The starting design is a 125-residue nanobody that rests all three CDR loops on a mostly helical patch of its target, a carrier domain-containing protein from Actinomycetes. Every structure and binding outcome here is a computed prediction, with nothing measured at the bench.

Target: MCEPLTLDGVRAAVAELLYQEPSAVDDGADLLAEGLDSVRILSLVERWRQNGAQVSFLELAERPTVAAWWLLLSARLPGDDRG

Starting design: EVQLVESGGGLVEAGGSLRLSCVASGLSLRLFAAAWFRQVPGQEREFVSHISWSGDDTYYADSVKGRFTISRDNAKNAMYLQMNELKPDDTAVYYCAAIEPLVDDPRLVENVAFWGQGTQVTVSS

Numbering runs sequentially along each chain, without an antibody scheme, and residues are the binder's unless marked as the target's. In CDR1, Leu31 nestles among target Leu32, Asp37, Ser38, Ile41 and Ala61, its backbone hydrogen-bonding to that serine. Arg30 bonds to the backbone of target Leu32, and Phe32 covers target Phe57, Leu58 and Ala61. Trp53 in CDR2 lies against target Ser38 and Val39, while CDR3 reaches target Ser38, Leu42, Phe57 and Leu58.

Each mutant is built on, and compared with, the best design so far. Its swaps are dropped unless stated otherwise.

## Mutant 1

What's the verdict on p.Trp53Tyr/p.Glu100Tyr/p.Pro101Thr?

Result: Unfavourable, with far weaker predicted binding. No reliable pose emerges. Glu100 and Pro101 in CDR3 both meet target Phe57 in the starting design, and losing proline's rigidity may unsettle that loop.

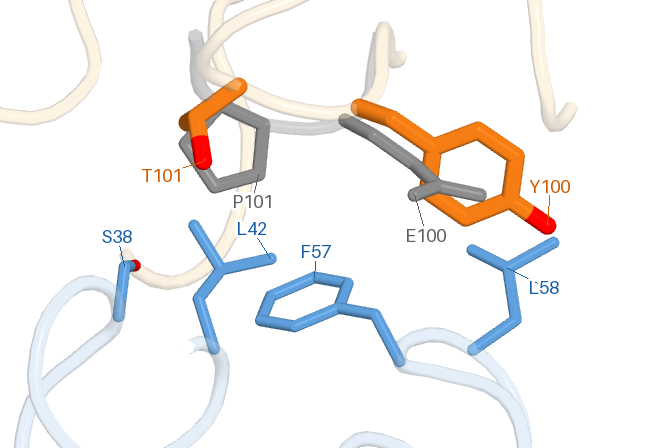
p.Pro101Thr and p.Glu100Tyr overlaid on the earlier pose near target Phe57 and Leu58, with old side chains gray, new ones orange and target residues blue. In every panel, a dashed line is a polar contact in that particular model; only those that persist from model to model count as bonds in the text.

## Mutant 2

Would you expect p.Arg30Ile/p.Trp53Asp/p.Ser54Asp to loosen this binder's hold on the target?

Result: No, the predicted hold is about the same. Ile30 only grazes target Leu32, and the hydrogen bonds from positions 30 and 31 disappear. Asp53 trades tryptophan's packing for a hydrogen bond to target Ser38, perhaps compensating.

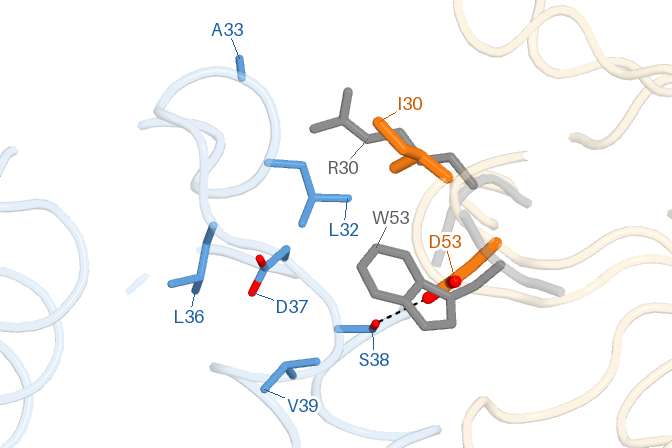
p.Arg30Ile and p.Trp53Asp near target Leu32, Ser38 and Val39.

## Mutant 3

Does p.Trp53Val/p.Ser54Asp/p.Leu102Phe leave binding unchanged?

Result: No, predicted binding goes up. In CDR3, Phe102 keeps leucine's contact with target Leu42 and adds target Phe57. A broad ring on this hydrophobic surface plausibly outweighs the reduced packing at 53 and the loss of Leu31's hydrogen bond, though no swap is tested alone. All three carry forward.

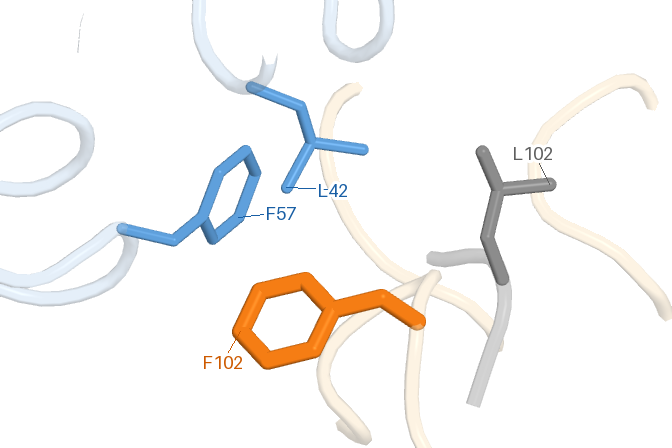
p.Leu102Phe beside target Leu42 and Phe57.

## Mutant 4

What's the verdict on p.Arg30Ser/p.Asp56Gly/p.Leu108Ser?

Result: Unfavourable, with weaker modelled binding. Ser30 gives up what is by now a light touch on target Leu32. Positions 56 in CDR2 and 108 in CDR3 have no lasting contact before or after, so the interface explains little.

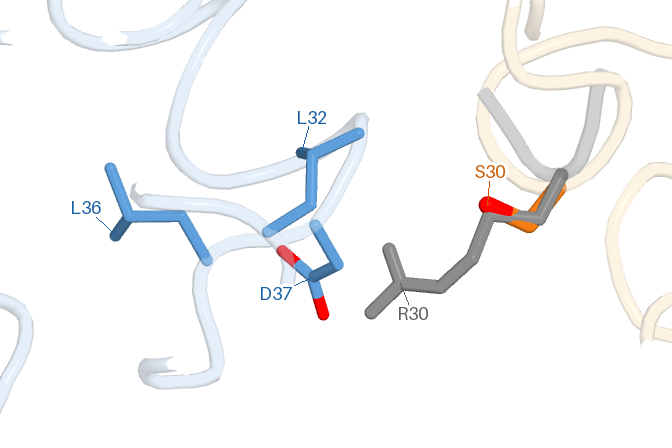
p.Arg30Ser near target Leu32, Leu36 and Asp37.

## Mutant 5

Would you expect p.Val53Met/p.Asp54Ser/p.Leu108Ala to loosen the hold?

Result: Yes, it is predicted to loosen. Yet the longer Met53 rests on target Ser38, which valine only brushes, and Leu31 regains its hydrogen bond. The cost may lie off the interface, at 54 or 108.

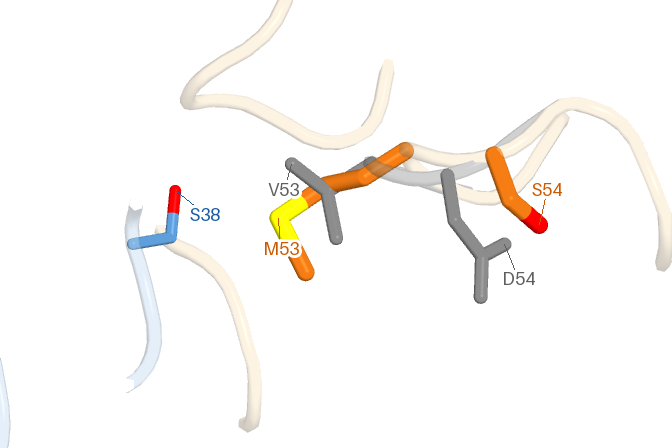
p.Val53Met and p.Asp54Ser with target Ser38.

## Mutant 6

Does p.Leu31Ile/p.Phe32Met/p.Phe114Met leave binding unchanged?

Result: No, computed binding goes down. Ile31 exchanges target Ile41 for target Phe57, Met32 loses target Leu58 and Ala61, and Met114 in CDR3 eases off target Glu62. Leu27 picks up those last three residues, but apparently cannot replace the two rings' packing.

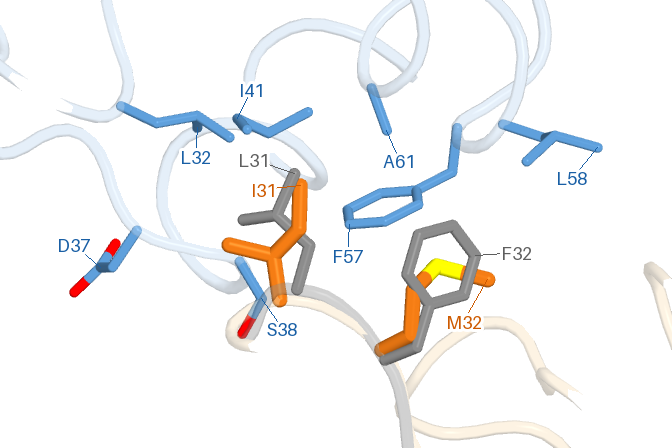
p.Leu31Ile and p.Phe32Met among target Ile41, Phe57, Leu58 and Ala61.

## Mutant 7

What's the verdict on p.Gly26Ser/p.Phe32Val/p.Glu100Val?

Result: Unfavourable, with much weaker predicted binding. Val32 loses all of phenylalanine's steady contacts, and Val100 keeps target Leu58 but loses target Phe57. Valine is probably too short to cover this patch. Position 26 in CDR1 skims target Glu62 either way.

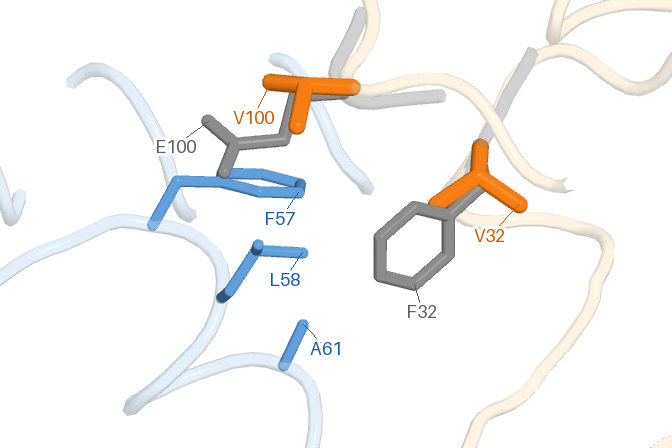
p.Phe32Val and p.Glu100Val facing target Phe57, Leu58 and Ala61.

## Mutant 8

Would you expect p.Arg30Leu/p.Phe32Leu/p.Val53Phe to loosen the hold?

Result: Yes, the modelled hold loosens. Leu32 of the binder merely brushes target Ser38, Phe57 and Leu58, suggesting that hydrophobicity without the flat ring is insufficient. Phe53 settles against target Ser38 and Leu30 grazes it, without rescuing the mutant.

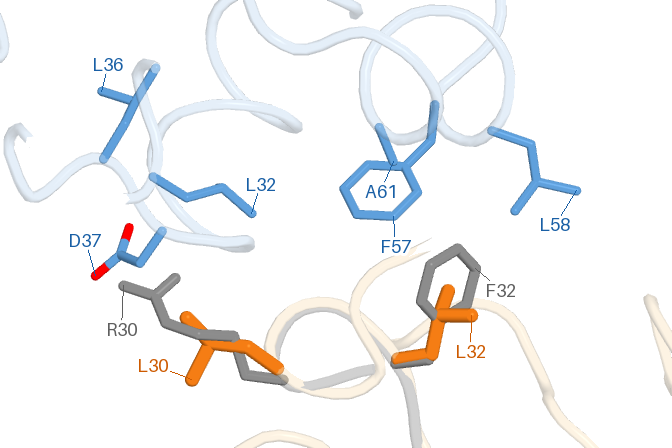
p.Phe32Leu and p.Arg30Leu near target Leu32, Phe57 and Leu58.

## Mutant 9

Does p.Ser28Lys/p.Arg30Asp/p.Phe114Arg leave binding unchanged?

Result: No, predicted binding falls sharply. This is despite a salt bridge from Arg114 to target Glu62 and closer packing of Lys28, in CDR1, against target Leu32. Glu100 loses target Leu58, and Asp30 loses contact altogether, possibly repelled by nearby target Asp37.

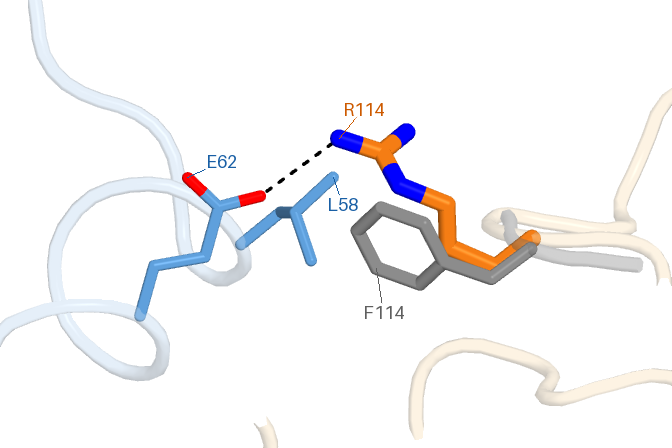
p.Phe114Arg beside target Leu58 and Glu62.

## Mutant 10

What's the verdict on p.Arg30Ile/p.Val112Ala/p.Ala113Ser?

Result: Neutral. Predicted binding is essentially unchanged, as are the contacts. Ile30 skims target Leu32 like the arginine, Ser113 in CDR3 is small enough to take alanine's place against target Leu58, and position 112 stays off the interface.

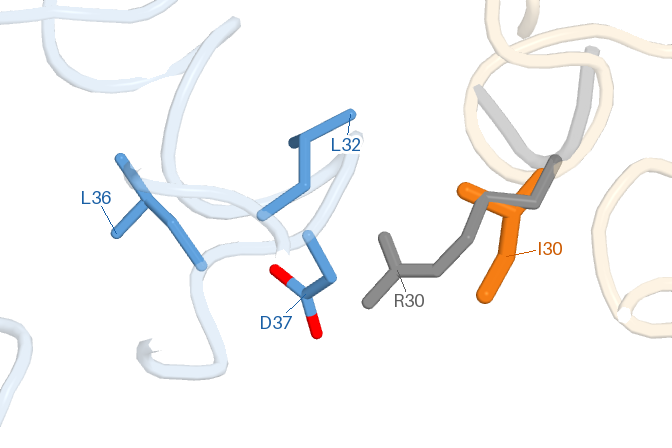
p.Arg30Ile near target Leu32, Leu36 and Asp37.

## Mutant 11

Would you expect p.Val53Trp/p.Ile99Gly/p.Leu108Ser to loosen the hold?

Result: Yes, the computed hold loosens, although Trp53 spreads over target Asp37, Ser38 and Val39. Neither 99 nor 108 contacts the target steadily, but stripping their hydrophobic side chains may deprive CDR3 of internal support.

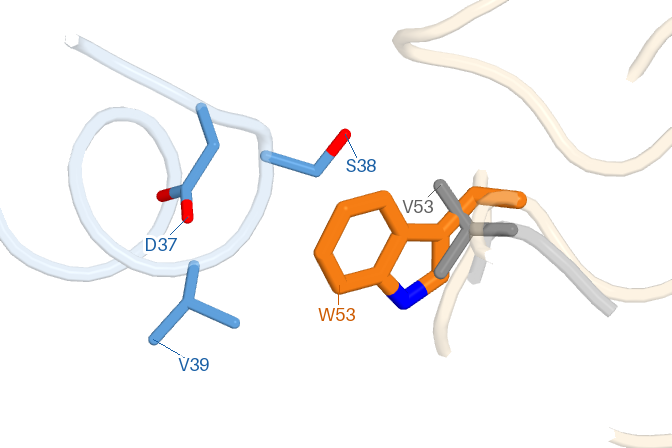
p.Val53Trp with target Asp37, Ser38 and Val39.

## Mutant 12

Does p.Arg30Tyr/p.Phe32Leu/p.Pro101Ala leave binding unchanged?

Result: No, predicted binding drops steeply, and the pose is too uncertain to read. Phe32 and Pro101 both lean on target Phe57 in the best design so far, so replacing them together may remove a central anchor.

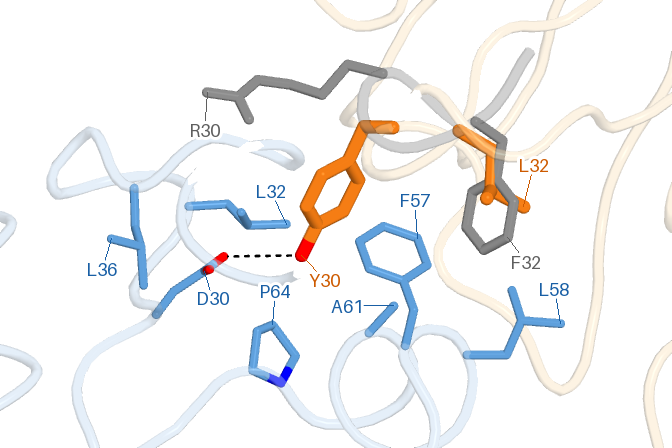
p.Phe32Leu and p.Arg30Tyr near target Leu32, Phe57 and Leu58.

## Mutant 13

What's the verdict on p.Ala33Gly/p.Val53Asp/p.Leu108Ser?

Result: Unfavourable, with weaker binding predicted. Asp53 gains a hydrogen bond to target Ser38 and the other two positions stay off the interface, so contacts do not explain the decline. Glycine may slacken CDR1, or Leu108 may be missed.

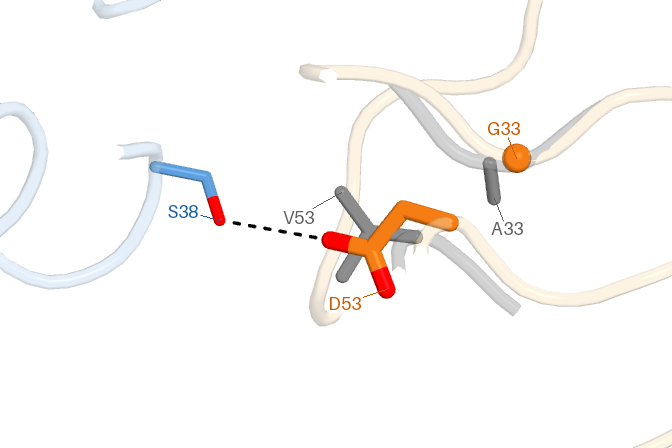
p.Val53Asp and p.Ala33Gly with target Ser38.

## Mutant 14

Would you expect p.Val53Met/p.Phe102Leu/p.Leu108Ala to loosen the hold?

Result: Yes, the predicted hold loosens. Leu102 retains target Leu42 but no longer reaches target Phe57, while Met53 adds packing at target Ser38. This fits a preference for a ring at 102, although the swap at 108 clouds the comparison.

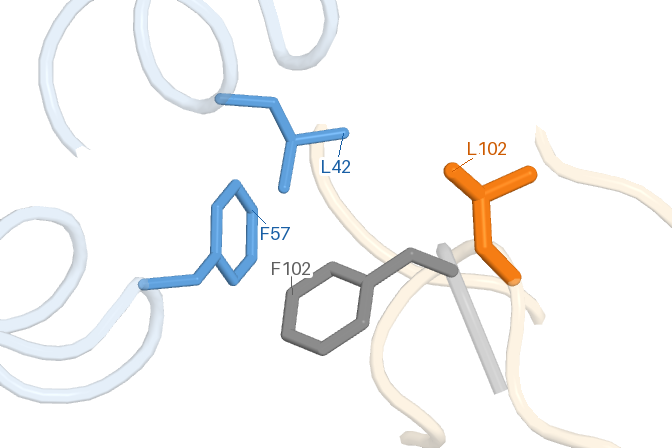
p.Phe102Leu beside target Leu42 and Phe57.

## Mutant 15

Does p.Arg30Tyr/p.Leu31Tyr/p.Ala113Ile leave binding unchanged?

Result: No, modelled binding goes far down, with no dependable pose. Tyrosine may be too bulky for Leu31's niche around target Leu32 and Ile41, and isoleucine may crowd target Leu58 where alanine fits.

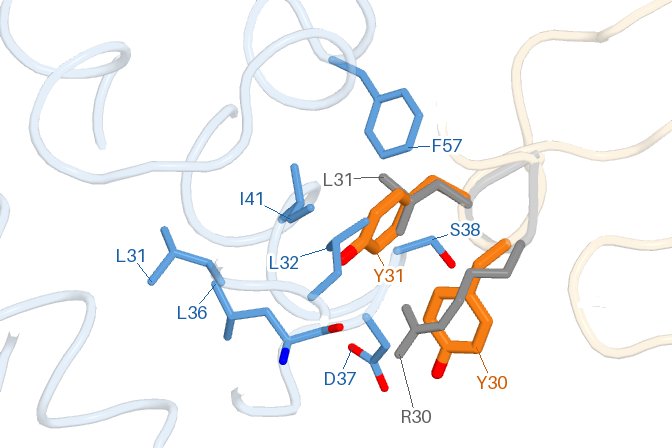
p.Leu31Tyr and p.Arg30Tyr overlaid on the earlier pose near target Leu32, Ser38 and Ile41.

## Mutant 16

What's the verdict on p.Ala34Leu/p.Asp57Ser/p.Ala113Ser?

Result: Favourable: predicted binding improves. The contacts at these positions do not show why. Ser113 meets target Leu58 as alanine does, while Leu34 in CDR1 and Ser57 in CDR2 make no lasting contact and may act through loop shape. All three swaps carry forward.

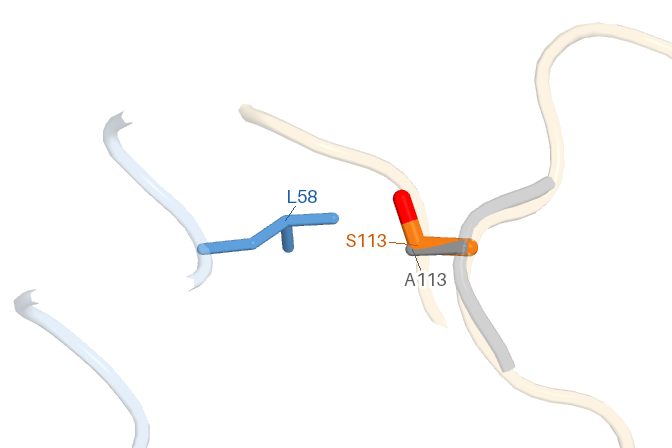
p.Ala113Ser beside target Leu58.

## Mutant 17

Would you expect p.Leu27Ala/p.Val53Ile/p.Phe102Asn to loosen the hold?

Result: Yes, the predicted hold loosens greatly. Phe102 now lies on target Val39 and Leu42, whereas Asn102 hardly reaches the latter. A small polar amide probably suits these greasy side chains poorly. Ala27 also loses a faint contact with target Glu62, while Ile53 behaves like valine.

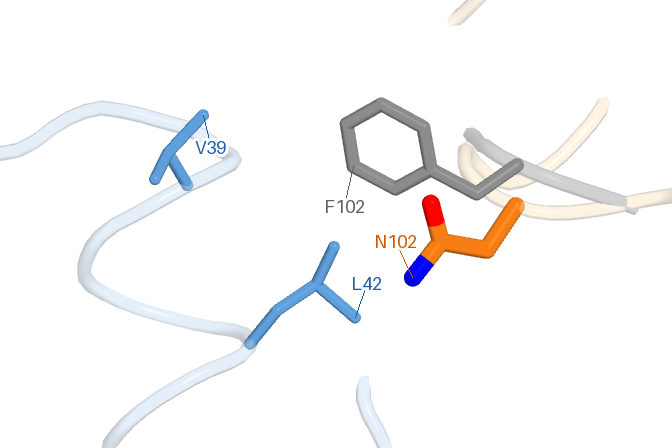
p.Phe102Asn beside target Val39 and Leu42.

## Mutant 18

Does p.Gly26Leu/p.Phe32Met/p.Glu100Asp leave binding unchanged?

Result: No, computed binding falls a long way. Met32 keeps target Leu58 but loses target Phe57 and Ala61. Asp100 preserves glutamate's charge yet only grazes target Phe57 and Leu58, suggesting that reach matters here. Position 26 still skims target Glu62.

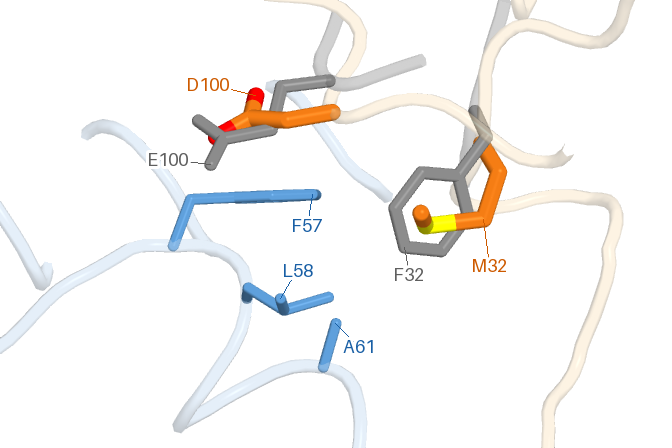
p.Phe32Met and p.Glu100Asp facing target Phe57, Leu58 and Ala61.

## Mutant 19

What's the verdict on p.Ile99Leu/p.Val103Ile/p.Phe114Leu?

Result: Favourable: binding is predicted to improve. None of these new CDR3 residues contacts the target steadily, so Phe114's packing against target Leu58 and Glu62 is gone. Glu100 and Ser113 also leave target Leu58. However, Leu27 settles onto target Leu58 and Ala61, and Leu31 gains target Phe57, suggesting that CDR1 seats more closely. All three swaps carry forward.

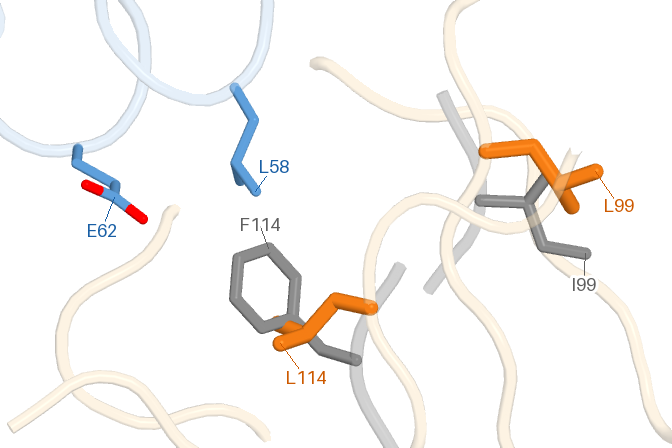
p.Phe114Leu and p.Ile99Leu near target Leu58 and Glu62.

## What this target wants

Mutant 19 is the best design overall, combining the swaps of mutants 3, 16 and 19. Its predicted binding is far better than the starting design's, with moderate confidence in the modelled interface.

Final design: EVQLVESGGGLVEAGGSLRLSCVASGLSLRLFALAWFRQVPGQEREFVSHISVDGDSTYYADSVKGRFTISRDNAKNAMYLQMNELKPDDTAVYYCAALEPFIDDPRLVENVSLWGQGTQVTVSS

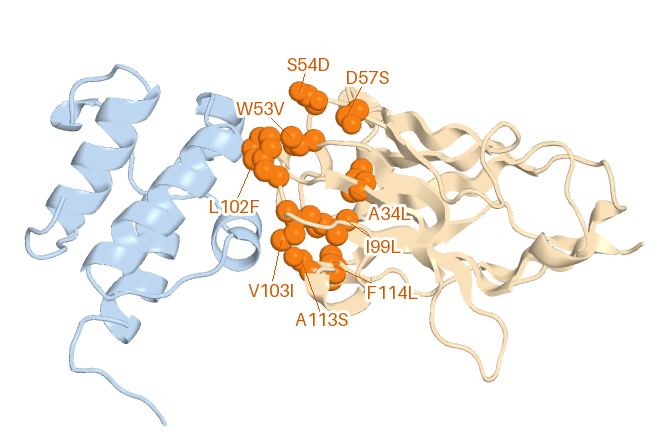
The whole final complex, with the target pale blue, the binder pale orange and side chains that differ from the start as orange spheres.

The predictions favour close hydrophobic packing against the target's helices. Leu31 fills the niche bounded by target Leu32, Ile41, Phe57 and Ala61. The ring of Phe32 covers target Phe57, Leu58 and Ala61, and that of Phe102 covers target Val39 and Leu42. Rigid Pro101 and long Glu100 add to the packing around target Phe57, while Leu27 lies along target Leu58, Ala61 and Glu62. Arg30 hydrogen-bonds to the backbone of target Leu32 and Leu36, though isoleucine appears tolerated there in earlier designs.

Because the swaps come in groups, each preference is an inference. The predictions argue against removing the ring at 32 or 102, enlarging Leu31, or replacing Glu100 or Pro101. They also favour keeping Leu108: it makes no steady contact, yet every mutant lacking it fares worse. Extra packing from position 53, a hydrogen bond to target Ser38 or a salt bridge to target Glu62 is not enough to improve predicted binding when other positions are disturbed.